Side-chain changes in a nanobody designed against a YbaB/EbfC family protein

The target was a YbaB/EbfC family nucleoid-associated protein from Glycomyces.

Target sequence: MSDSSEAMQARTREIERMAAEARGEAVSEHGEVRVVAAAGGRIEELDLRMSAFELSGLELGELIVSTLRSAESQLDAQLTSAIQAAMGSLGAFTTEEEGR

Starting nanobody, numbered sequentially along the chain: QVKLEESGGGLVQAGGSLRLSCAASGSTSTLQLMGWFRQAPGKEREFVADIIPVNGITYYADSVKGRFTIYRDNYKNTVYLQMNSLKPEDTAVYYCNALDLRRLLSYWGQGTQVTVSS

Structure prediction before any mutation:
């Protein structure tokens, strides 16, 4: 009971720590736009190269949105990996109890 | 924002079975982990089972492994807990939990009572 509660608290802290540190990055096909997304709904970086300003406002807006979606998809993959890593640590302790 | 609604609790005799449901509604596309916790009277809330929606991988507390099964219905954003071989020790309020790590938010349902009599 208390061991299960302590393990769950440690796992929660690890997931939260990894989530706070996770980043997703994407660059548009021709390098016009780079986006770095972080948890909490943050856009950490939005870089526009000179070639971005050769696009119409509508085209650039669409490109930024699509690049952001790509960065967020990479962020989601990082978050899933963090969850599995935190949970896999607990599973490893319960699978084979050799010498313990 | 996400709302979680549990159902399926009740009174059952030892050795019996129940299935709990947790329906998630609202902005559910970014939920990365869903699961169940329980709290017996006078005790701290404890982990029961988790499922990762995107790939279906599951995890269980040792006390329920082999007796409980968590699974989901992708189309309804509903997570189920099939509870078999129930014991009086399983008596508790069962809470659904969901994590939206992209937004750093955690959601809880209001709970559903499970009572196992001998």
């Amino acid at each position: 009971m208390s061991d299960s509660s302590e393990a769950m608290q440690a796992r929660t802290r690890e997931i939260e720590r990894m989530a706070a540190e996770a980043r997703g990055e994407a660059v548009s096909e021709h390098g016009e736009v780079r986006v770095v997304a972080a948890a909490g709904g943050r856009i950490e970086e939005l870089d526009l190269r000179m070639s971005a300003f050769e696009l119409s406002g509508l085209e650039l807006g669409e490109l930024i949105v699509s690049t952001l979606r790509s960065a967020e998809s990479q962020l989601d993959a990082q978050l899933t990996s963090a969850i599995q890593a935190a949970m896999g640590s607990l599973g490893a302790f319960t699978t084979e109890e050799e010498g313990r | 924002q996400v709302k979680l609604e549990e159902s399926g609790g009740g009174l059952v005799q030892a050795g019996g079975s129940l299935r709990l449901s947790c329906a998630a509604s609202g902005s559910t596309s970014t939920l990365q982990l869903m699961g169940w916790f329980r709290q017996a009277p006078g005790k701290e809330r404890e982990f029961v089972a988790d499922i990762i929606p995107v790939n279906g991988i599951t995890y269980y507390a040792d006390s329920v492994k082999g007796r409980f099964t968590i699974y989901r219905d992708n189309y309804k954003n509903t997570v189920y807990l099939q509870m078999n071989s129930l014991k009086p020790e399983d008596t508790a309020v069962y809470y659904c939990n969901a994590l939206d790590l992209r937004r750093l938010l955690s959601y809880w349902g209001q709970g559903t009572q499970v009572t196992v009599s001998s």

All structures and rankings here were computed predictions of the interface, and none was tested by experiment.

The first candidate carried I57Y in CDR2 of the nanobody, where isoleucine had only grazed target Q84. It ranked better than the starting design and became the reference. Y57 packed against Q84 and M87 on a target helix, and framework residue E44 reached target S4. The added contacts may have helped, but the whole pose shifted, so the gain could not be pinned on the ring's own packing.

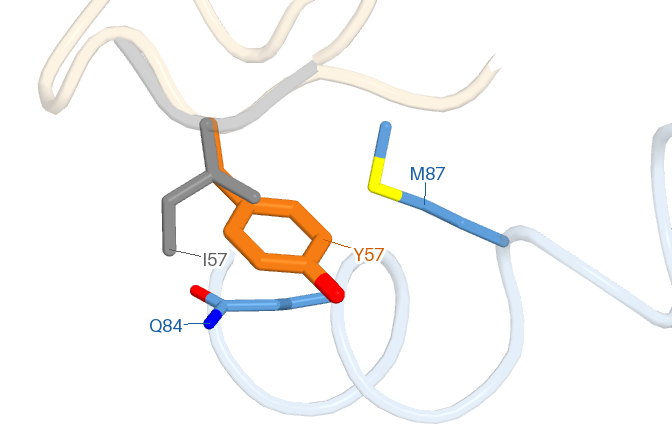
I57Y beside target Q84 and M87, with the old binder laid onto the new pose, the old side chain gray, the new one orange and target residues blue. These views use one predicted model apiece and draw its polar contacts as dashes; the text follows the consensus of the predictions, so the two can differ.

The next candidate combined T58S in CDR2 with R102M in CDR3. T58 had barely reached target M87, whereas R102 had formed salt bridges with target E72 and D76, packed on E72 and L75, and made a backbone hydrogen bond with G40. The pair ranked better, and both mutations entered the reference. M102 kept the backbone bond and lay against E72, L75, D76 and L79. S58 remained marginal, and binder V54 lost target T80. A flexible nonpolar chain may have suited this partly hydrophobic patch better than a charge, although neither mutation was tested alone.

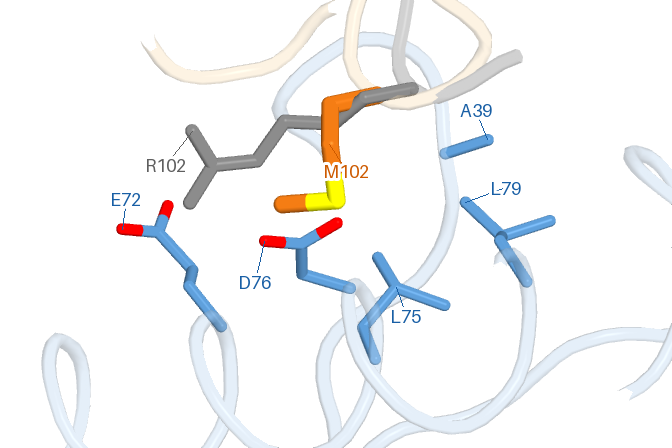
R102M with target A39, E72, L75, D76 and L79.

L33I in CDR1 was then paired with I52L in CDR2. L33 had rested on target I83, and I52 on I83, Q84 and M87. This candidate ranked far worse, and no reliable pose was predicted. Leucine and isoleucine are the same size but branch at different carbons, so shape probably mattered at one or both sites.

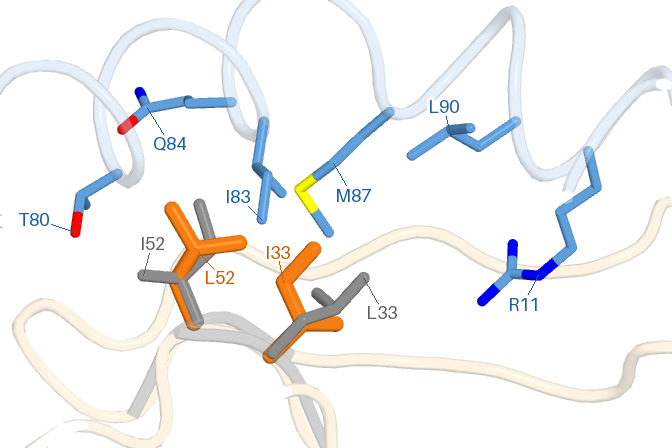
I52L and L33I laid onto the earlier design's pose, near target R11, T80, I83, Q84, M87 and L90.

Y57I was tried together with L105K in CDR3. Y57 had packed on target Q84 and M87, while L105 had no lasting target contact. The ranking was about the same, and the reference was kept. I57 touched Q84 alone, and K105 also stayed off the target. Giving up the M87 contact carried no evident cost in this combination.

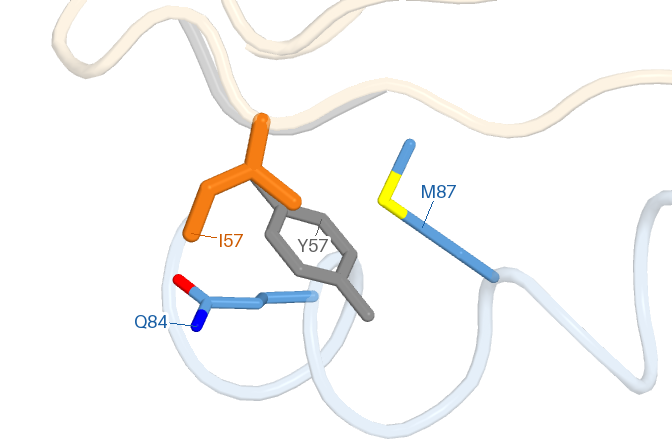
Y57I beside target Q84 and M87.

Another candidate joined S58Y to L99I in CDR3. S58 had brushed target M87, and L99 had packed on target I15. It ranked level with the reference and was not adopted. Both new residues kept those contacts. Framework F47 gained a backbone hydrogen bond to target T94, while binder E46 came close to the like-charged target E96, effects that may have offset each other.

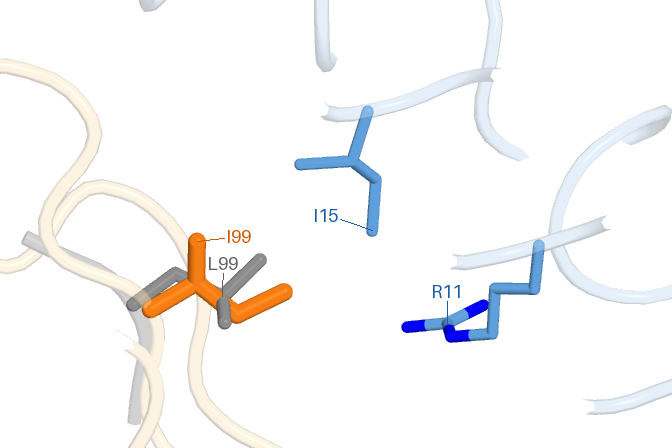
L99I near target R11 and I15.

P53L replaced a CDR2 proline that had no steady contact with the target. The candidate ranked far worse. L53 made no steady contact either, yet binder F37, E44 and Y59 lost their packing on target R11, S4 and G88, respectively. Proline restricts the backbone, so it may have held the loop in a shape that the wider interface depended on.

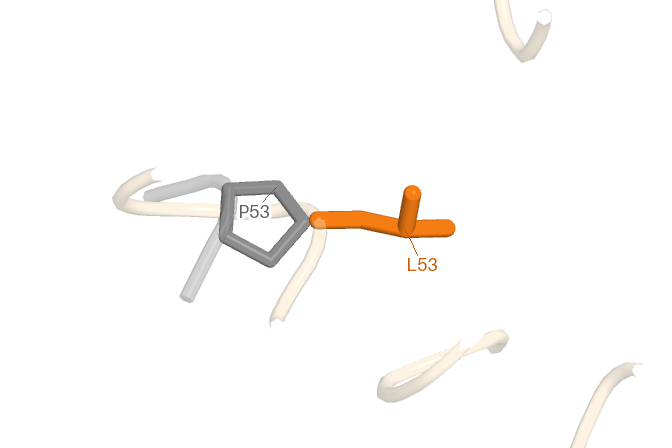
P53L, with no target residue close enough to be drawn.

In CDR3, L101Y changed a leucine that had packed among target I15, L79 and I83. This one ranked worse. The pose moved, and Y101 kept I15 and I83 but lost L79. Binder F37 left target M8 and R11, while F47 picked up M8 and Y59 reached L90. The larger, flat ring probably fitted poorly among these aliphatic side chains.

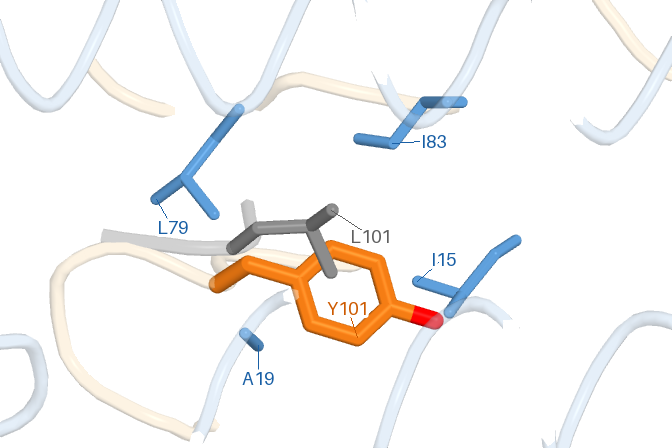
L101Y with target I15, A19, L79 and I83.

I51D and S58V came together in CDR2, where both old residues had only skimmed target M87. The pair ranked far worse. In a shifted pose, D51 had no stable target contact and V58 grazed T94, while binder I52 and Y57 both lost M87. Residue 51 commonly points into a nanobody's core, where a charge would be disruptive, but the two mutations were not separated.

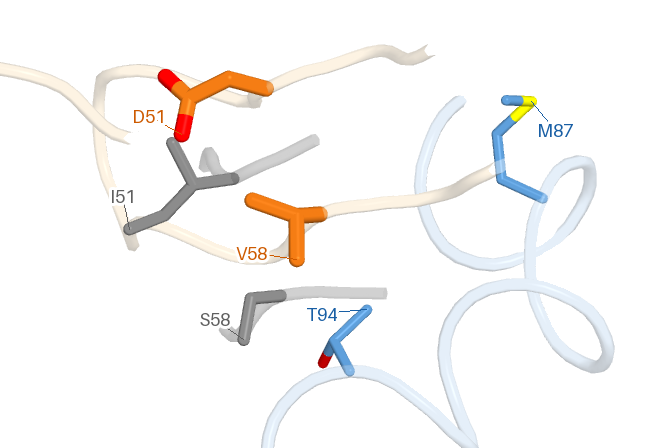
S58V and I51D with target M87 and T94.

Q32D in CDR1 was combined with I52L. Q32 had hydrogen-bonded to target D76 and packed on I83, and I52 had covered I83, Q84 and M87. The result ranked far worse, with no trustworthy pose. An aspartate facing D76 could have been repelled. I52L had also been present in the earlier candidate that lacked a reliable pose, which made it a suspect without isolating it.

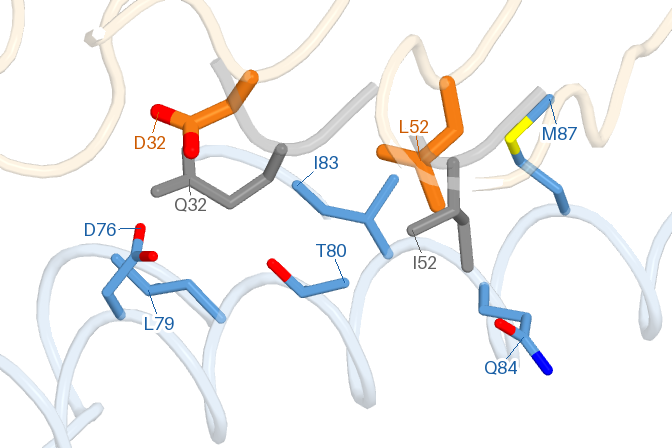
I52L and Q32D with target D76, L79, T80, I83, Q84 and M87.

Y57F removed the hydroxyl from the ring that lay on target Q84 and M87. The ranking hardly moved, so the reference retained tyrosine. F57 made the same contacts, and binder L101 additionally reached target A19. The hydroxyl seemed to contribute little.

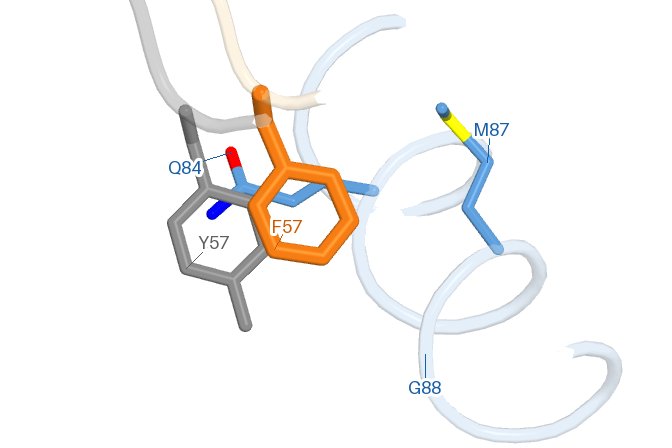
Y57F beside target Q84, M87 and G88.

L33A shortened the CDR1 leucine that sat against target I83. On its own, this mutation ranked far worse. A33 had no persistent target contact, and binder F37 and E44 lost target R11 and S4, although D50 gained M87 and L104 gained A19. A methyl group was probably too short to fill the space beside I83.

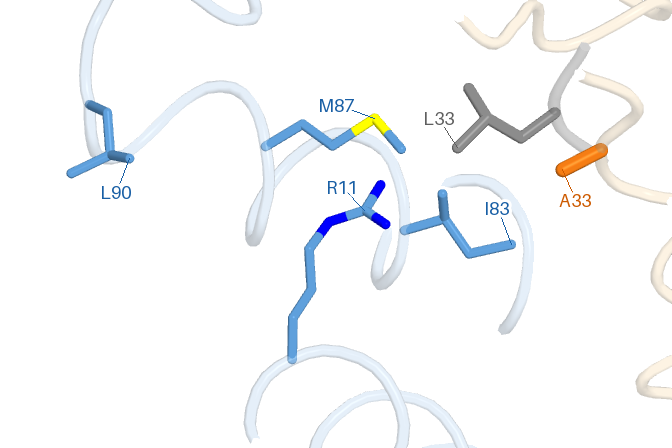
L33A with target R11, I83, M87 and L90.

M102Y altered the CDR3 residue that packed on target E72, L75, D76 and L79 and bonded to the backbone of G40. Tyrosine ranked far worse. It kept the backbone bond and the packing on E72 and L75, and even added a hydrogen bond to E72, but it lost D76 and L79. The rigid ring apparently could not follow the helix surface as methionine had, and the new bond did not compensate.

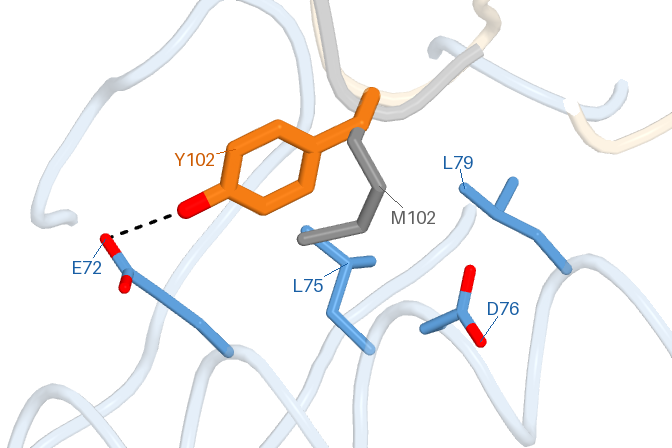
M102Y with target E72, L75, D76 and L79.

L33T was paired with D50A in CDR2. L33 had packed on target I83, while D50 had made only glancing contact with target R11 and M87. Together they ranked far worse. T33 still touched I83, but the pose shifted, A50 lost R11, and binder F37 and I52 lost R11 and M87, respectively. Either a smaller, more polar residue at 33 or the missing charge at 50 could have been responsible.

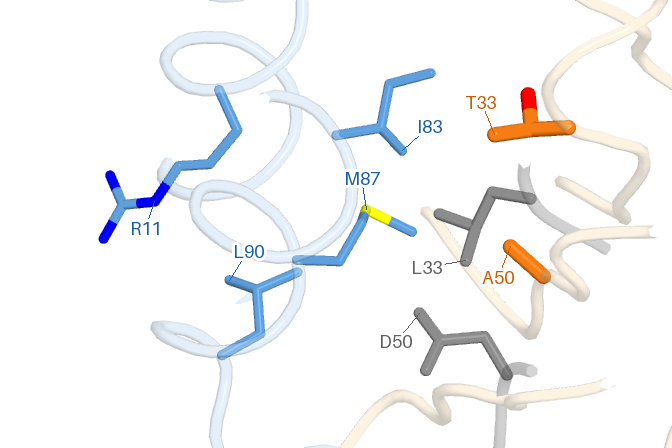
L33T and D50A with target R11, I83, M87 and L90.

L99A trimmed the CDR3 side chain that rested on target I15. The candidate ranked worse. A99 no longer held a target contact, the pose changed, and binder F37 and E44 came away from target R11 and S4. Since isoleucine had kept the I15 contact, this position seemed to need nonpolar bulk more than one exact shape.

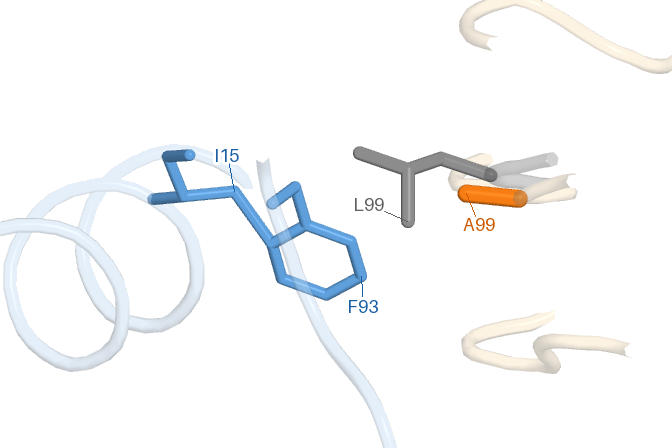
L99A with target I15 and F93.

Y59R exchanged a CDR2 ring that had lain over target M87, G88 and G91. Arginine ranked worse. In a shifted pose it packed on M87 and F93 and approached target R11, while binder F37 lost R11. Repulsion between the arginines was a plausible cause, as was removing a flat ring from a helix face that the glycines left open.

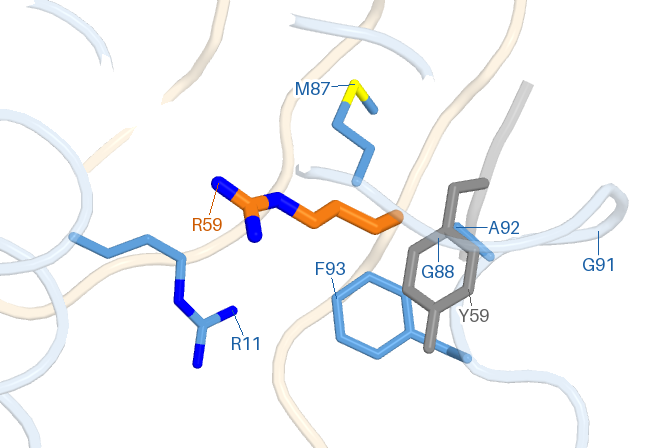
Y59R with target R11, M87, G88, G91, A92 and F93.

Y57I was then tested alone, again replacing the tyrosine on target Q84 and M87. It ranked better and became the reference. I57 packed only on Q84, binder F47 gained a backbone hydrogen bond to target T94, and binder E44 lost target S4. This reversed the first mutation, which had also ranked better before positions 58 and 102 changed. The contacts did not explain the reversal, so the preference at 57 may have depended on context or reflected variation in the predictions.

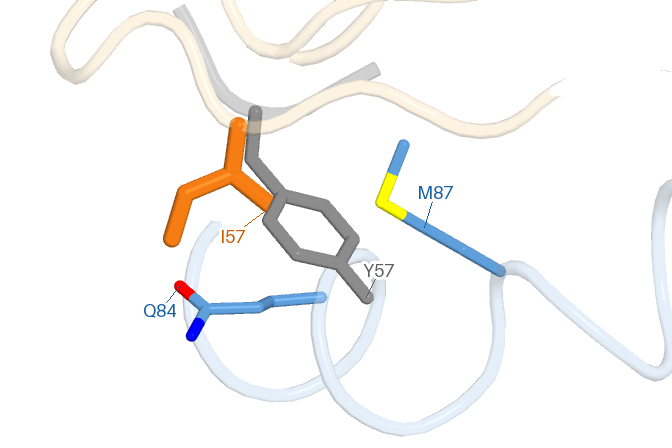
Y57I next to target Q84 and M87.

S58R placed a long, positive side chain where serine had barely met target M87. It ranked far worse. The pose shifted, with R58 only brushing target T94, T95, E97 and E98. Binder F47 lost G91 and its bond to T94, and Q32 moved from target L79 to I83. Tyrosine had been tolerated here alongside L99I, so size alone was an unlikely cause. Attraction to the target's acidic tail may have drawn the binder out of position.

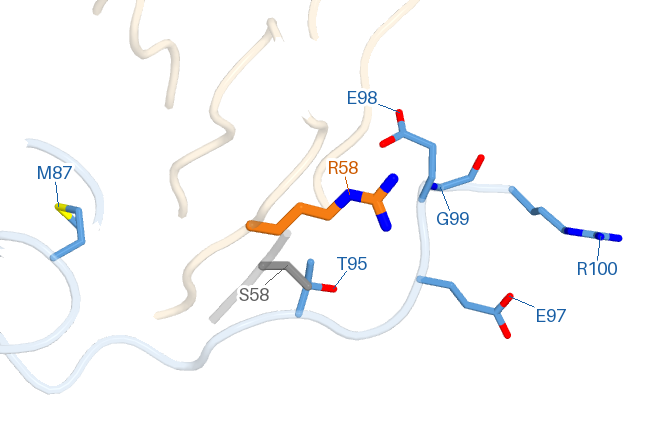
S58R with target M87, T95, E97, E98, G99 and R100.

I52K and Y59T were introduced together in CDR2. I52 had packed on target I83, Q84 and M87, and Y59 on M87 and G88. This candidate ranked far worse and yielded no dependable pose. A charge against the largely nonpolar helix face and the loss of the ring could each have contributed.

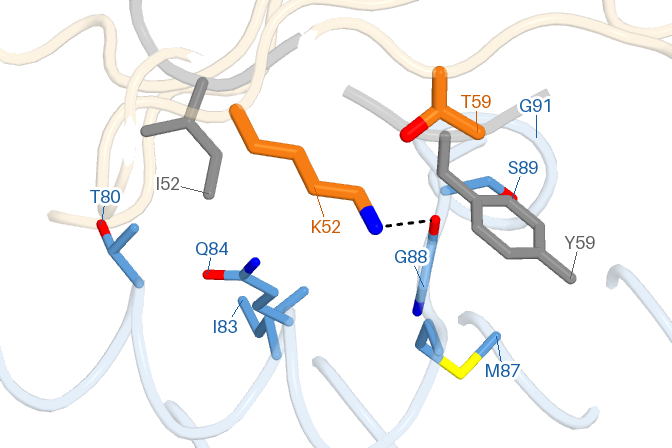
I52K and Y59T with target T80, I83, Q84, M87, G88, S89 and G91.

D50N neutralized the CDR2 aspartate that lightly touched target R11 and M87. The candidate ranked far worse. The pose moved, and N50 grazed M8 and M87 instead. Binder F37 lost target R11, F47 traded G91 for M8, and Q32 lost L79. Because asparagine is nearly the same size as aspartate, the negative charge near R11 probably mattered despite the slight contact.

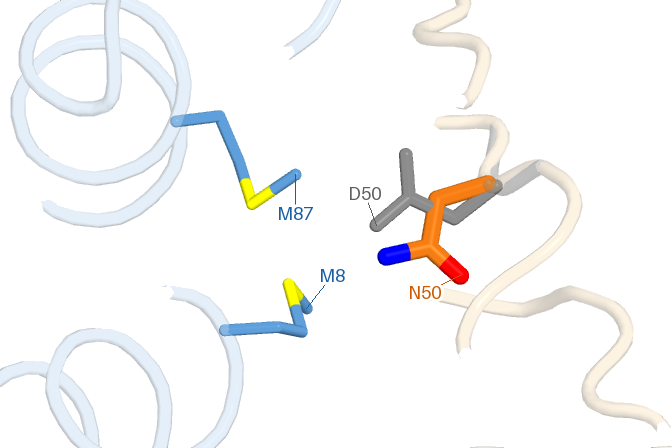
D50N near target M8 and M87, with the old binder laid onto the new pose.

The best design overall was the reference produced by Y57I alone. With position 57 back at isoleucine, it differed from the start only by T58S and R102M. It ranked far better than the start, and its interface was predicted with confidence.

Final sequence: QVKLEESGGGLVQAGGSLRLSCAASGSTSTLQLMGWFRQAPGKEREFVADIIPVNGISYYADSVKGRFTIYRDNYKNTVYLQMNSLKPEDTAVYYCNALDLMRLLSYWGQGTQVTVSS

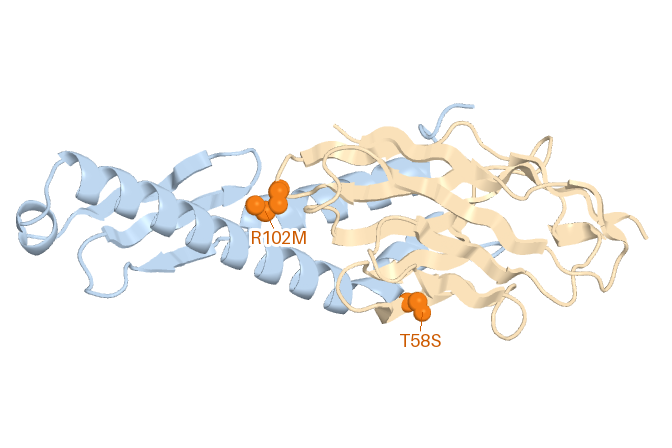
The whole final complex, with the target pale blue, the binder pale orange and the side chains that differ from the start as orange spheres.

Overall, the predictions favored close nonpolar packing on the target's helices. Binder L33, I52 and L101 gathered around target I83, with L101 also reaching I15 and L79. Position 99 needed a leucine-sized chain against target I15, and Y59 covered target M87 and G88. At 102, the favored design had a flexible methionine along target E72 to L79 and a backbone bond to G40, with binder L104 on target A39 and G40. Binder Q32 and N55 supplied hydrogen bonds to target D76 and Q84, while framework F37, F47 and W108 covered the region around target M8, R11 and T94.

The predictions also favored keeping binder P53 and the negative charge of D50, although neither made much direct contact, and they accepted either isoleucine or an aromatic ring at 57. They disfavored alanine at 33 or 99, tyrosine at 101 or 102, and arginine at 58 or 59. Changes at 32, 51 and 52 also called for caution, though these had ranked worse only in pairs.